A tyrosine, set in a helix among hydrophobic neighbours, was the landmark of the site on the target, a DUF3800 domain-containing protein from a Candidatus Woesearchaeota archaeon. The binder was a helical minibinder of 68 residues.

Target sequence, possibly one domain of the full protein: MAGKAYLGIDESNHGRFPEIYVGVYSQFPQDIKESTEILPKRRNNGNVFSELGGRQFKHLLIPEDYKIIYGPHNIRLIAYSELIAGFSGENVGDLERVILERVIIDGPLREEDLRKLRQFVSSTPHINSDAQNDTKFEIVNLADRVANLLHRYYTSSKSDSSLYVPYLITPDLRKYDKLLVK

Starting binder: SLAEEIKEIIKILKAALRLLASFKKALKKSPDPNAEFYAKMVEQLEHTYEVLIRYLKRVVRRLERESQ

Structure prediction before any mutation:
């Protein structure tokens, strides 16, 4: 059973540390079911892996200075495009039948921005981008918790910064030349 | 001219890219537990400088066209 995967995206708030965008990848249909109650924001002092429960994640570190190069709206598109492209269809019954069906993003996208995002992604998932999706969908709620854990981890002077490197995306920014500020 | 000054900045950025590439190779051999993270951050810097160089080259071409 399988063939469908889901992605939830959120980011952490930060001061001088880069913005952390997180994608949680799941094959569990309940993760994309809209909750009838507001999902709680839980605090966890464990590591990212204890939160995932059989899900996968990737993340990006986006320096604030990129807003100067691309503008505030286009930075989100870069992060979202990289997380969508980061999907890997392994670990299901048939090796090549897993598709990314839905992407749920915390925070609205303007229609113009959604059209731009479509230009950078090769798949055609349904994209739900809206305010407070982190309180409506478990997959986004989890992405928010992972983003907060990563922020605490990277800002701690005692942490081994390499723990999450296998899950860190370093984008090839040359893909995004048409998003450069004119 | 402004165009010539920008060309000198491009040369400096290209030299910095060579140093970053060398530093990244050294980090990949390092036993420092943070070396993998530093190498990823250096890689991100390399991409940033490459984009900046391409942008500055566009500015130079525009300035040279305007000056005839």

All structures and effects described here came from computation, and none was measured in an experiment. Each variant applied swaps, chosen by a script, to the working design, meaning the best binder up to that point. The starting binder could not be placed reliably on the target.

Variant 1 was P33S+F37M+T48V+E50M, and predicted binding was reduced. The first swap replaced a loop proline, and the rest lay in the binder's second helix. Neither version settled into a dependable position, so contacts could not explain the loss. The starting binder was kept.

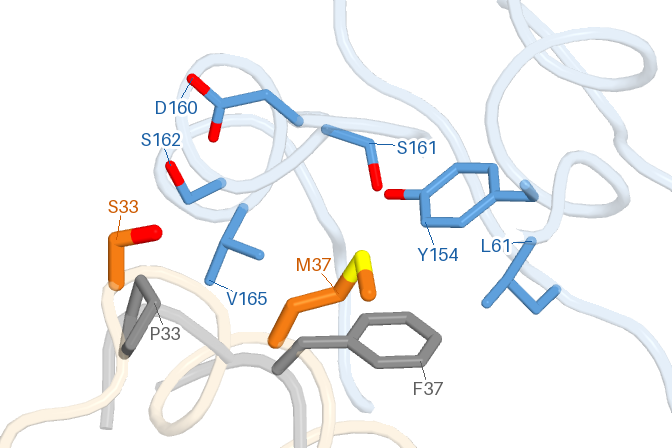
The F37M and P33S swaps, with old side chains in gray, new ones in orange, and target L61, Y154, S161, S162 and V165 among the residues in blue. Only one of the repeated predictions is pictured each time, with dashes for its possible hydrogen bonds; a bond that most other predictions lack is treated as absent in the text.

With I12G, variant 2 left predicted binding essentially unchanged. The swap removed a branched hydrophobic side chain from the first helix. How the binder met the target remained uncertain, and the glycine was not adopted.

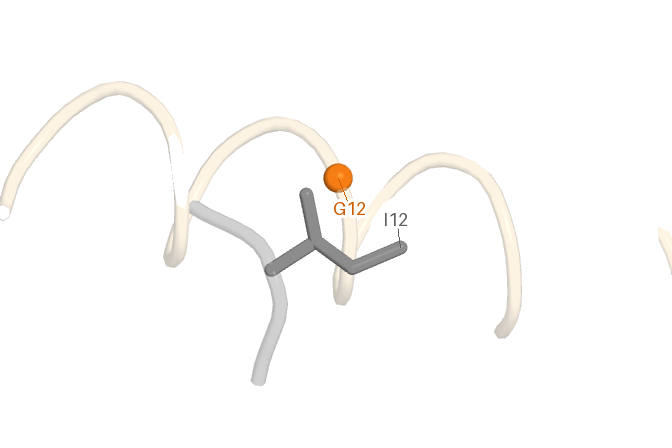
The I12G swap, with no target residue near enough to be drawn.

Variant 3, N34V+T48I+V51I+Y55F, gave weaker predicted binding. Each swap made the second helix more hydrophobic, yet no trustworthy docking emerged. There were no contacts to interpret, and the set was dropped.

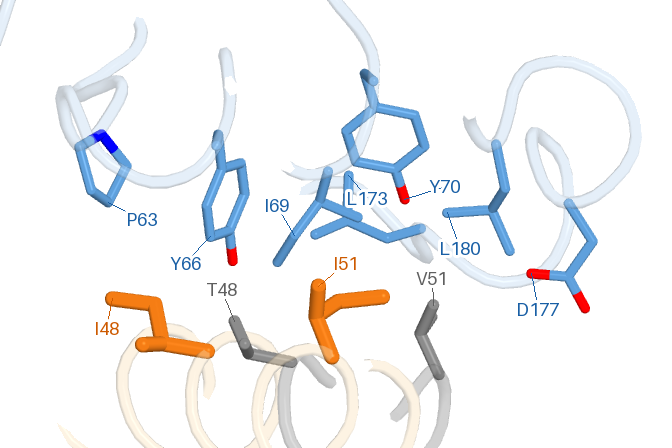
The V51I and T48I swaps, shown with target Y66, I69, Y70, L173 and L180.

Variant 4 introduced Q44Y, and predicted binding improved. The binder now took a defined position on the target. From the second helix, the new tyrosine hydrogen-bonded to the backbone of target L61 and I169 and lay against target L61, P63, T170 and P171. Tyrosine offers a broad ring for leucine and proline to rest on, plus a hydroxyl that can reach exposed backbone. That pairing probably anchored the helix as the flexible glutamine could not. This became the working design.

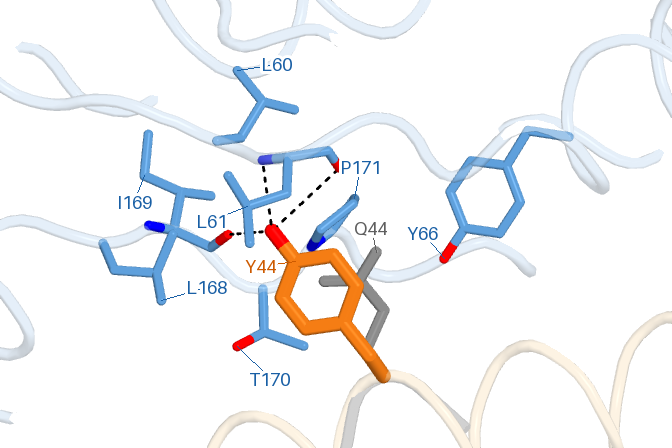
The Q44Y swap among target L61, Y66, L168, I169, T170 and P171.

In variant 5, K40I reduced predicted binding. Binder K40, one helical turn from the new tyrosine, had rested against target V165 and L168, and with isoleucine the binder's placement became uncertain again. Lysine has a long hydrocarbon stem that can serve in hydrophobic contacts, and a shorter, branched residue may have lacked its reach. The lysine stayed.

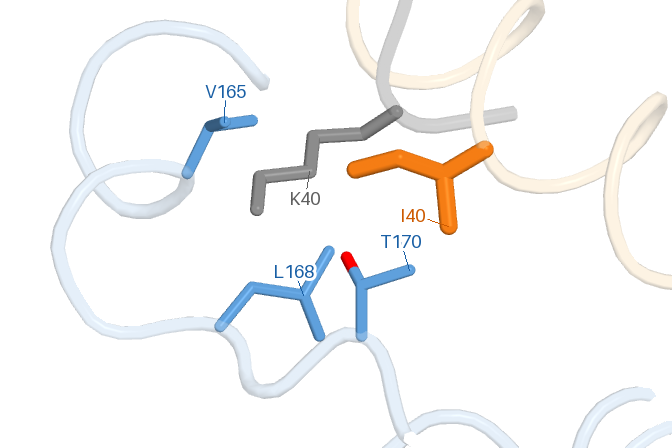
The K40I swap beside target V165, L168 and T170.

Variant 6 carried K40L, and predicted binding was much weaker. Again, the arrangement in which the lysine met target V165 and L168 gave way to no reliable docking. Leucine suits helices well, so poor helix formation was an unlikely common cause. Both results suggested that the position needed lysine's length, flexibility or polar tip, and the swap was discarded.

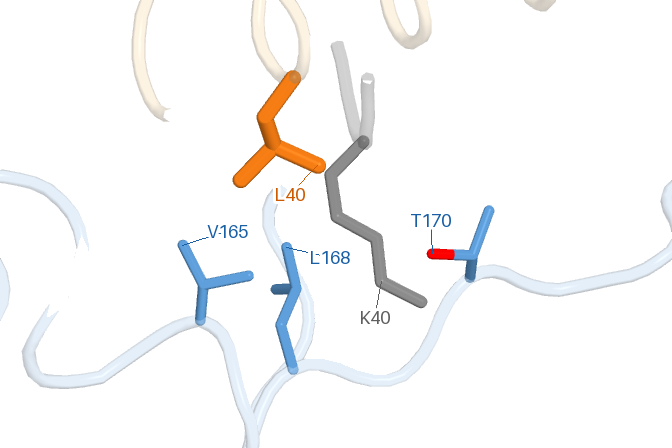
The K40L swap beside target V165, L168 and T170.

For variant 7, A39E+Y44M+L52I, predicted binding was reduced. In the working design's second helix, A39 had no lasting partner, L52 leaned on target I69, and Y44 bonded to the target backbone. The variant could not be docked with confidence. Methionine has neither a ring nor a hydroxyl, which made Y44M the likeliest cause, though it was not tested alone. None of the swaps was kept.

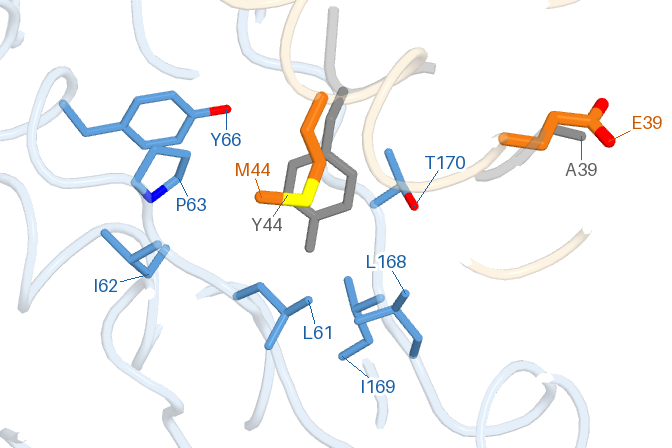
The Y44M and A39E swaps, shown with target L61, P63, Y66, I169 and T170.

A35M, variant 8, weakened predicted binding. Binder A35, near the start of the second helix, had made no persistent contact with the target, yet methionine there left the complex poorly defined. The contacts did not account for this, and the alanine was retained.

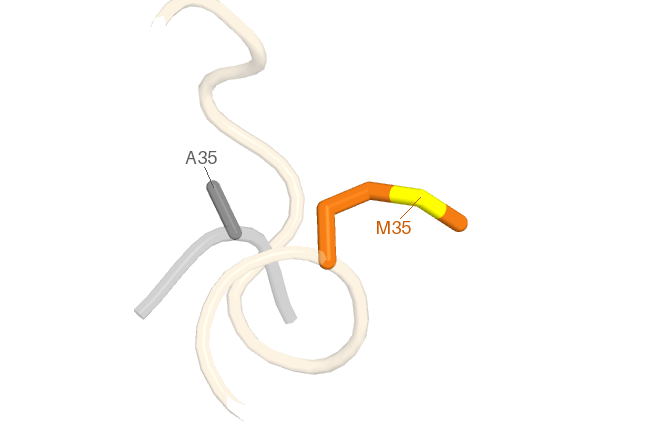
The A35M swap, with no target residue within drawing distance.

Variant 9 combined E43N+Y44K+R54K, and predicted binding was greatly reduced. All three second-helix positions had been engaged: E43 hydrogen-bonded to target T170, Y44 sat among target L61, P63 and P171, and R54 formed a salt bridge with target D177 while lying against the like-charged target R174. No dependable arrangement survived. Removal of the tyrosine was again a plausible cause, but the other swaps may have added to it. The working design stood.

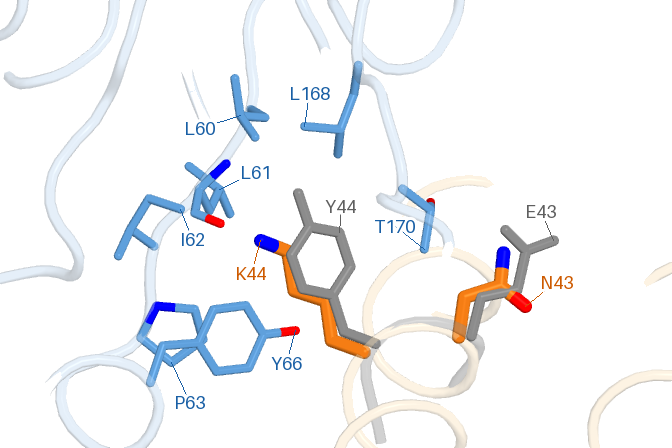
The Y44K and E43N swaps, laid onto the earlier design's pose, with target L61, P63, Y66, L168 and T170.

Variant 10 was T48G, and predicted binding was much stronger. The threonine, midway along the second helix, had only grazed target Y66 and L173, and glycine likewise just brushed those residues and target I69. The larger changes came elsewhere. Binder F37 gained packing against target L61 and L168, and the backbone of binder Y44 gained a hydrogen bond to target Y66. Farther along, binder R54 and R58 lost packing against target D177 and L180, respectively. Glycine usually costs a helix some stability, but removing the side chain here probably let the helix seat more closely around target Y66. The swap was carried forward.

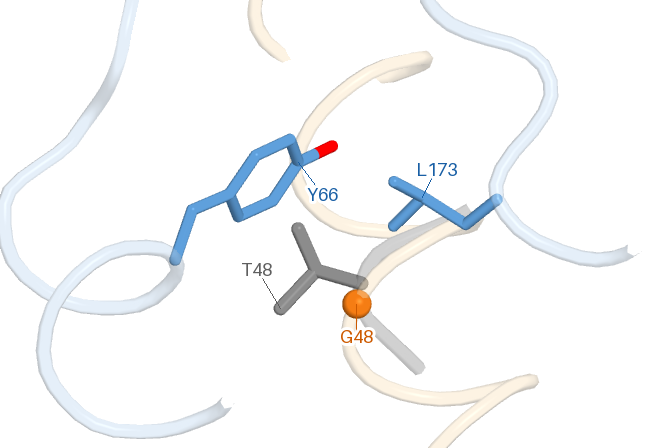
The T48G swap opposite target Y66 and L173.

After E43Q in variant 11, predicted binding was about the same. Glutamine kept the glutamate's hydrogen bond to target T170 and added packing against it, while binder H47 lost its own packing there. The negative charge therefore seemed dispensable. The working design kept E43.

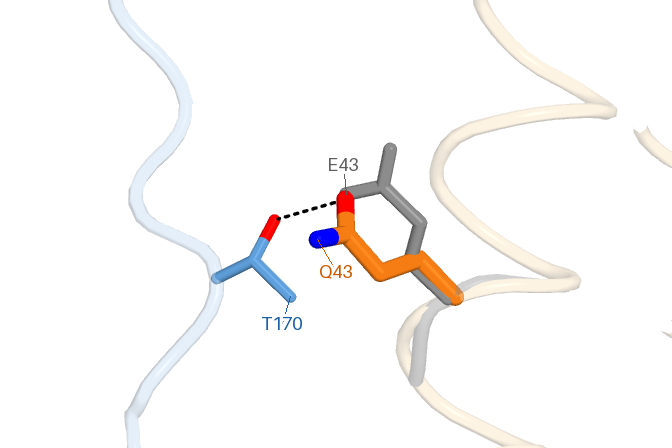
The E43Q swap next to target T170.

R54S in variant 12 sharply reduced predicted binding. The arginine had lain along target R174 and formed a salt bridge with target D177, whereas the short, neutral serine scarcely reached the aspartate. The effects spread along the helix: binder F37, K40 and V51 lost contacts with target L168, T170 and I69, respectively, although binder N34 gained a hydrogen bond to the backbone of target S159. The arginine appeared to hold this end of the helix in register, and it was retained.

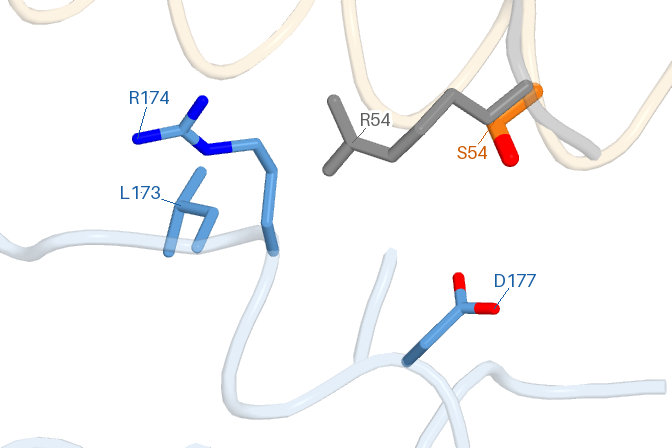
The R54S swap near target L173, R174 and D177.

Variant 13, E43Q+H47L+V51A+Y55K, gave stronger predicted binding. Binder Q43 rested on target T170 without the earlier hydrogen bond. At binder position 47, leucine gave up the histidine's contact with target T170 and its hydrogen bond to the backbone of target P171, and instead nestled against the nonpolar target P171 and L173. Binder V51 had pressed on target I69 and L180, while alanine only skimmed these and target Y70 and L173. Binder K55 preserved the tyrosine's contact with target L180 and added a hydrogen bond to the backbone of target I69.

Elsewhere, binder Y44 traded target T170 for L168, binder F37 lost target L168, and binder R54 regained packing on target D177. Compact nonpolar side chains may have suited this hydrophobic stretch, but no single swap could be credited. All four entered the working design.

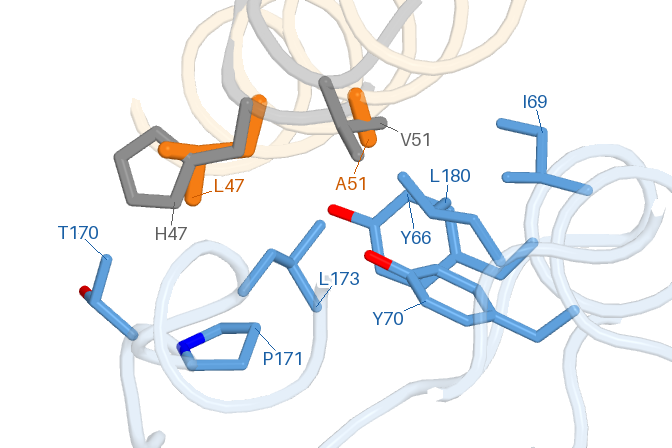
The H47L and V51A swaps facing target I69, Y70, P171, L173 and L180.

Variant 14 made the swap R62K, with no appreciable change in predicted binding. Neither side chain, late in the second helix, held a steady contact with the target, and the charge was conserved. The swap was not taken up.

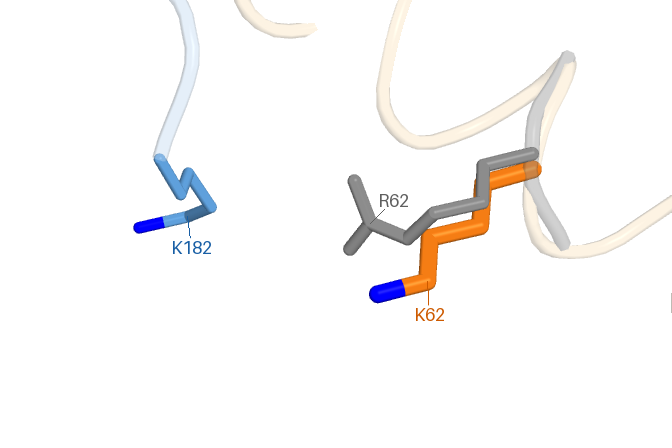
The R62K swap, shown with target K182.

With L2E+A16G+R58L in variant 15, predicted binding improved. The two first-helix positions had no regular target partner before or after. In the second helix, R58 had hydrogen-bonded to the backbone of target D177, and leucine replaced that with glancing contact on target L180 and V181. A nonpolar residue may have suited that edge, but such light contact did not clearly explain the gain, and the swaps were not separated. All three were carried forward.

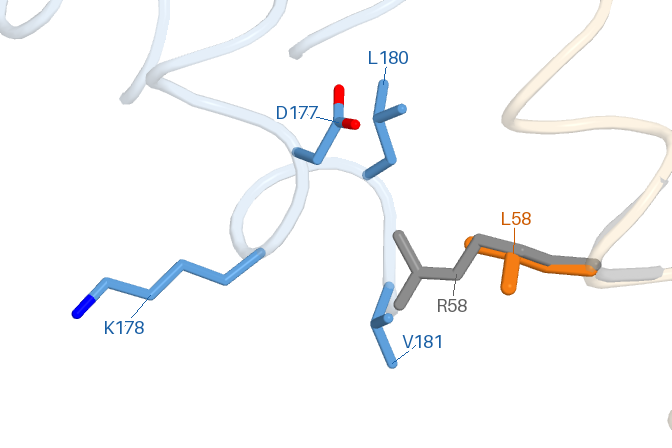
The R58L swap near target D177, K178, L180 and V181.

E36A, variant 16, left predicted binding effectively unchanged. The glutamate, early in the second helix, had rested against target S162 and V165, and alanine only just reached them. That packing apparently contributed little. The glutamate stayed.

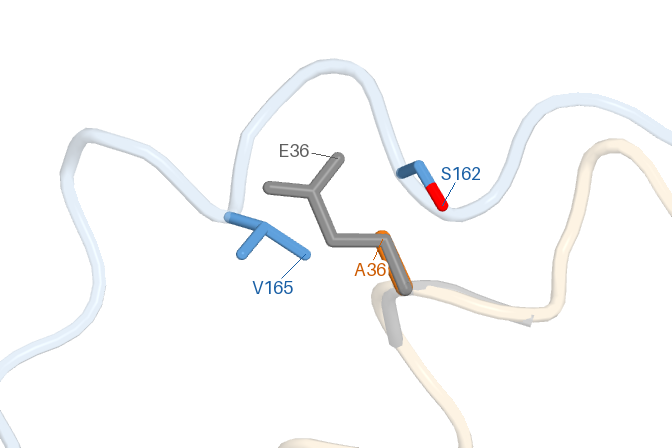
The E36A swap beside target S162 and V165.

Variant 17 was A35S+L45K+R61E, and predicted binding held about level. Binder positions 35 and 61 had no stable target contact in either form. Binder L45 had grazed target D65, and lysine formed a salt bridge with it. The new pair brought no evident net gain, perhaps because water competes well for exposed charges or because the other swaps offset it. The set was not adopted.

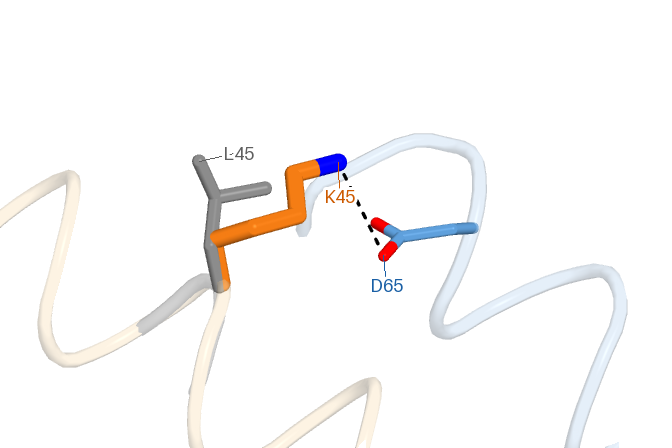
The L45K swap next to target D65.

The best design overall was variant 15, with a confidently modelled interface and much stronger predicted binding than the start. It carried L2E+A16G+E43Q+Q44Y+H47L+T48G+V51A+Y55K+R58L.

Final binder: SEAEEIKEIIKILKAGLRLLASFKKALKKSPDPNAEFYAKMVQYLELGYEALIRKLKLVVRRLERESQ

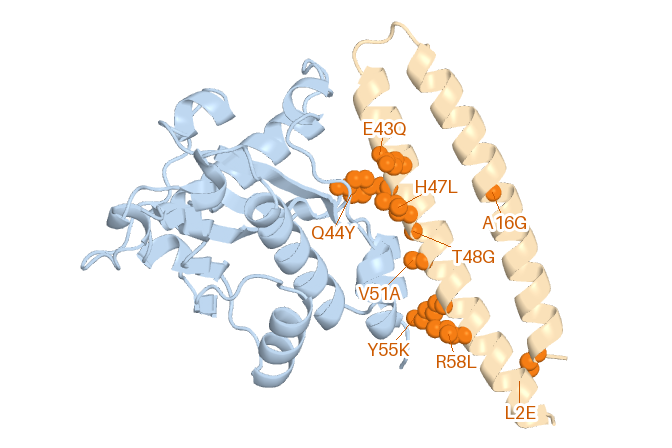
The whole final complex, with the target in pale blue, the binder in pale orange, and side chains that differ from the start as orange spheres.

Taken together, the predictions favored a binder that laid one helix along the site, anchored by a tyrosine at position 44 whose ring met target L61, P63 and P171 and whose hydroxyl could reach the target backbone. They favored glycine at binder position 48, opposite target Y66, lysine at 40, reaching target L168 and T170, and arginine at 54, paired with target D177. In the final model, binder F37 covered target L61, Y154 and V165, binder P33 and N34 hydrogen-bonded to target S162 and S161, respectively, and binder L52 met target I69. Leucine at binder position 47, alanine at 51, lysine at 55 and leucine at 58 were favored only as parts of combined swaps.

The predictions argued against isoleucine or leucine at binder position 40, methionine at 35 and serine at 54, and both combinations that removed binder Y44 also lost ground. They were largely indifferent to the charge at binder positions 36 and 43, and showed no net reward for a variant that added a salt bridge to target D65.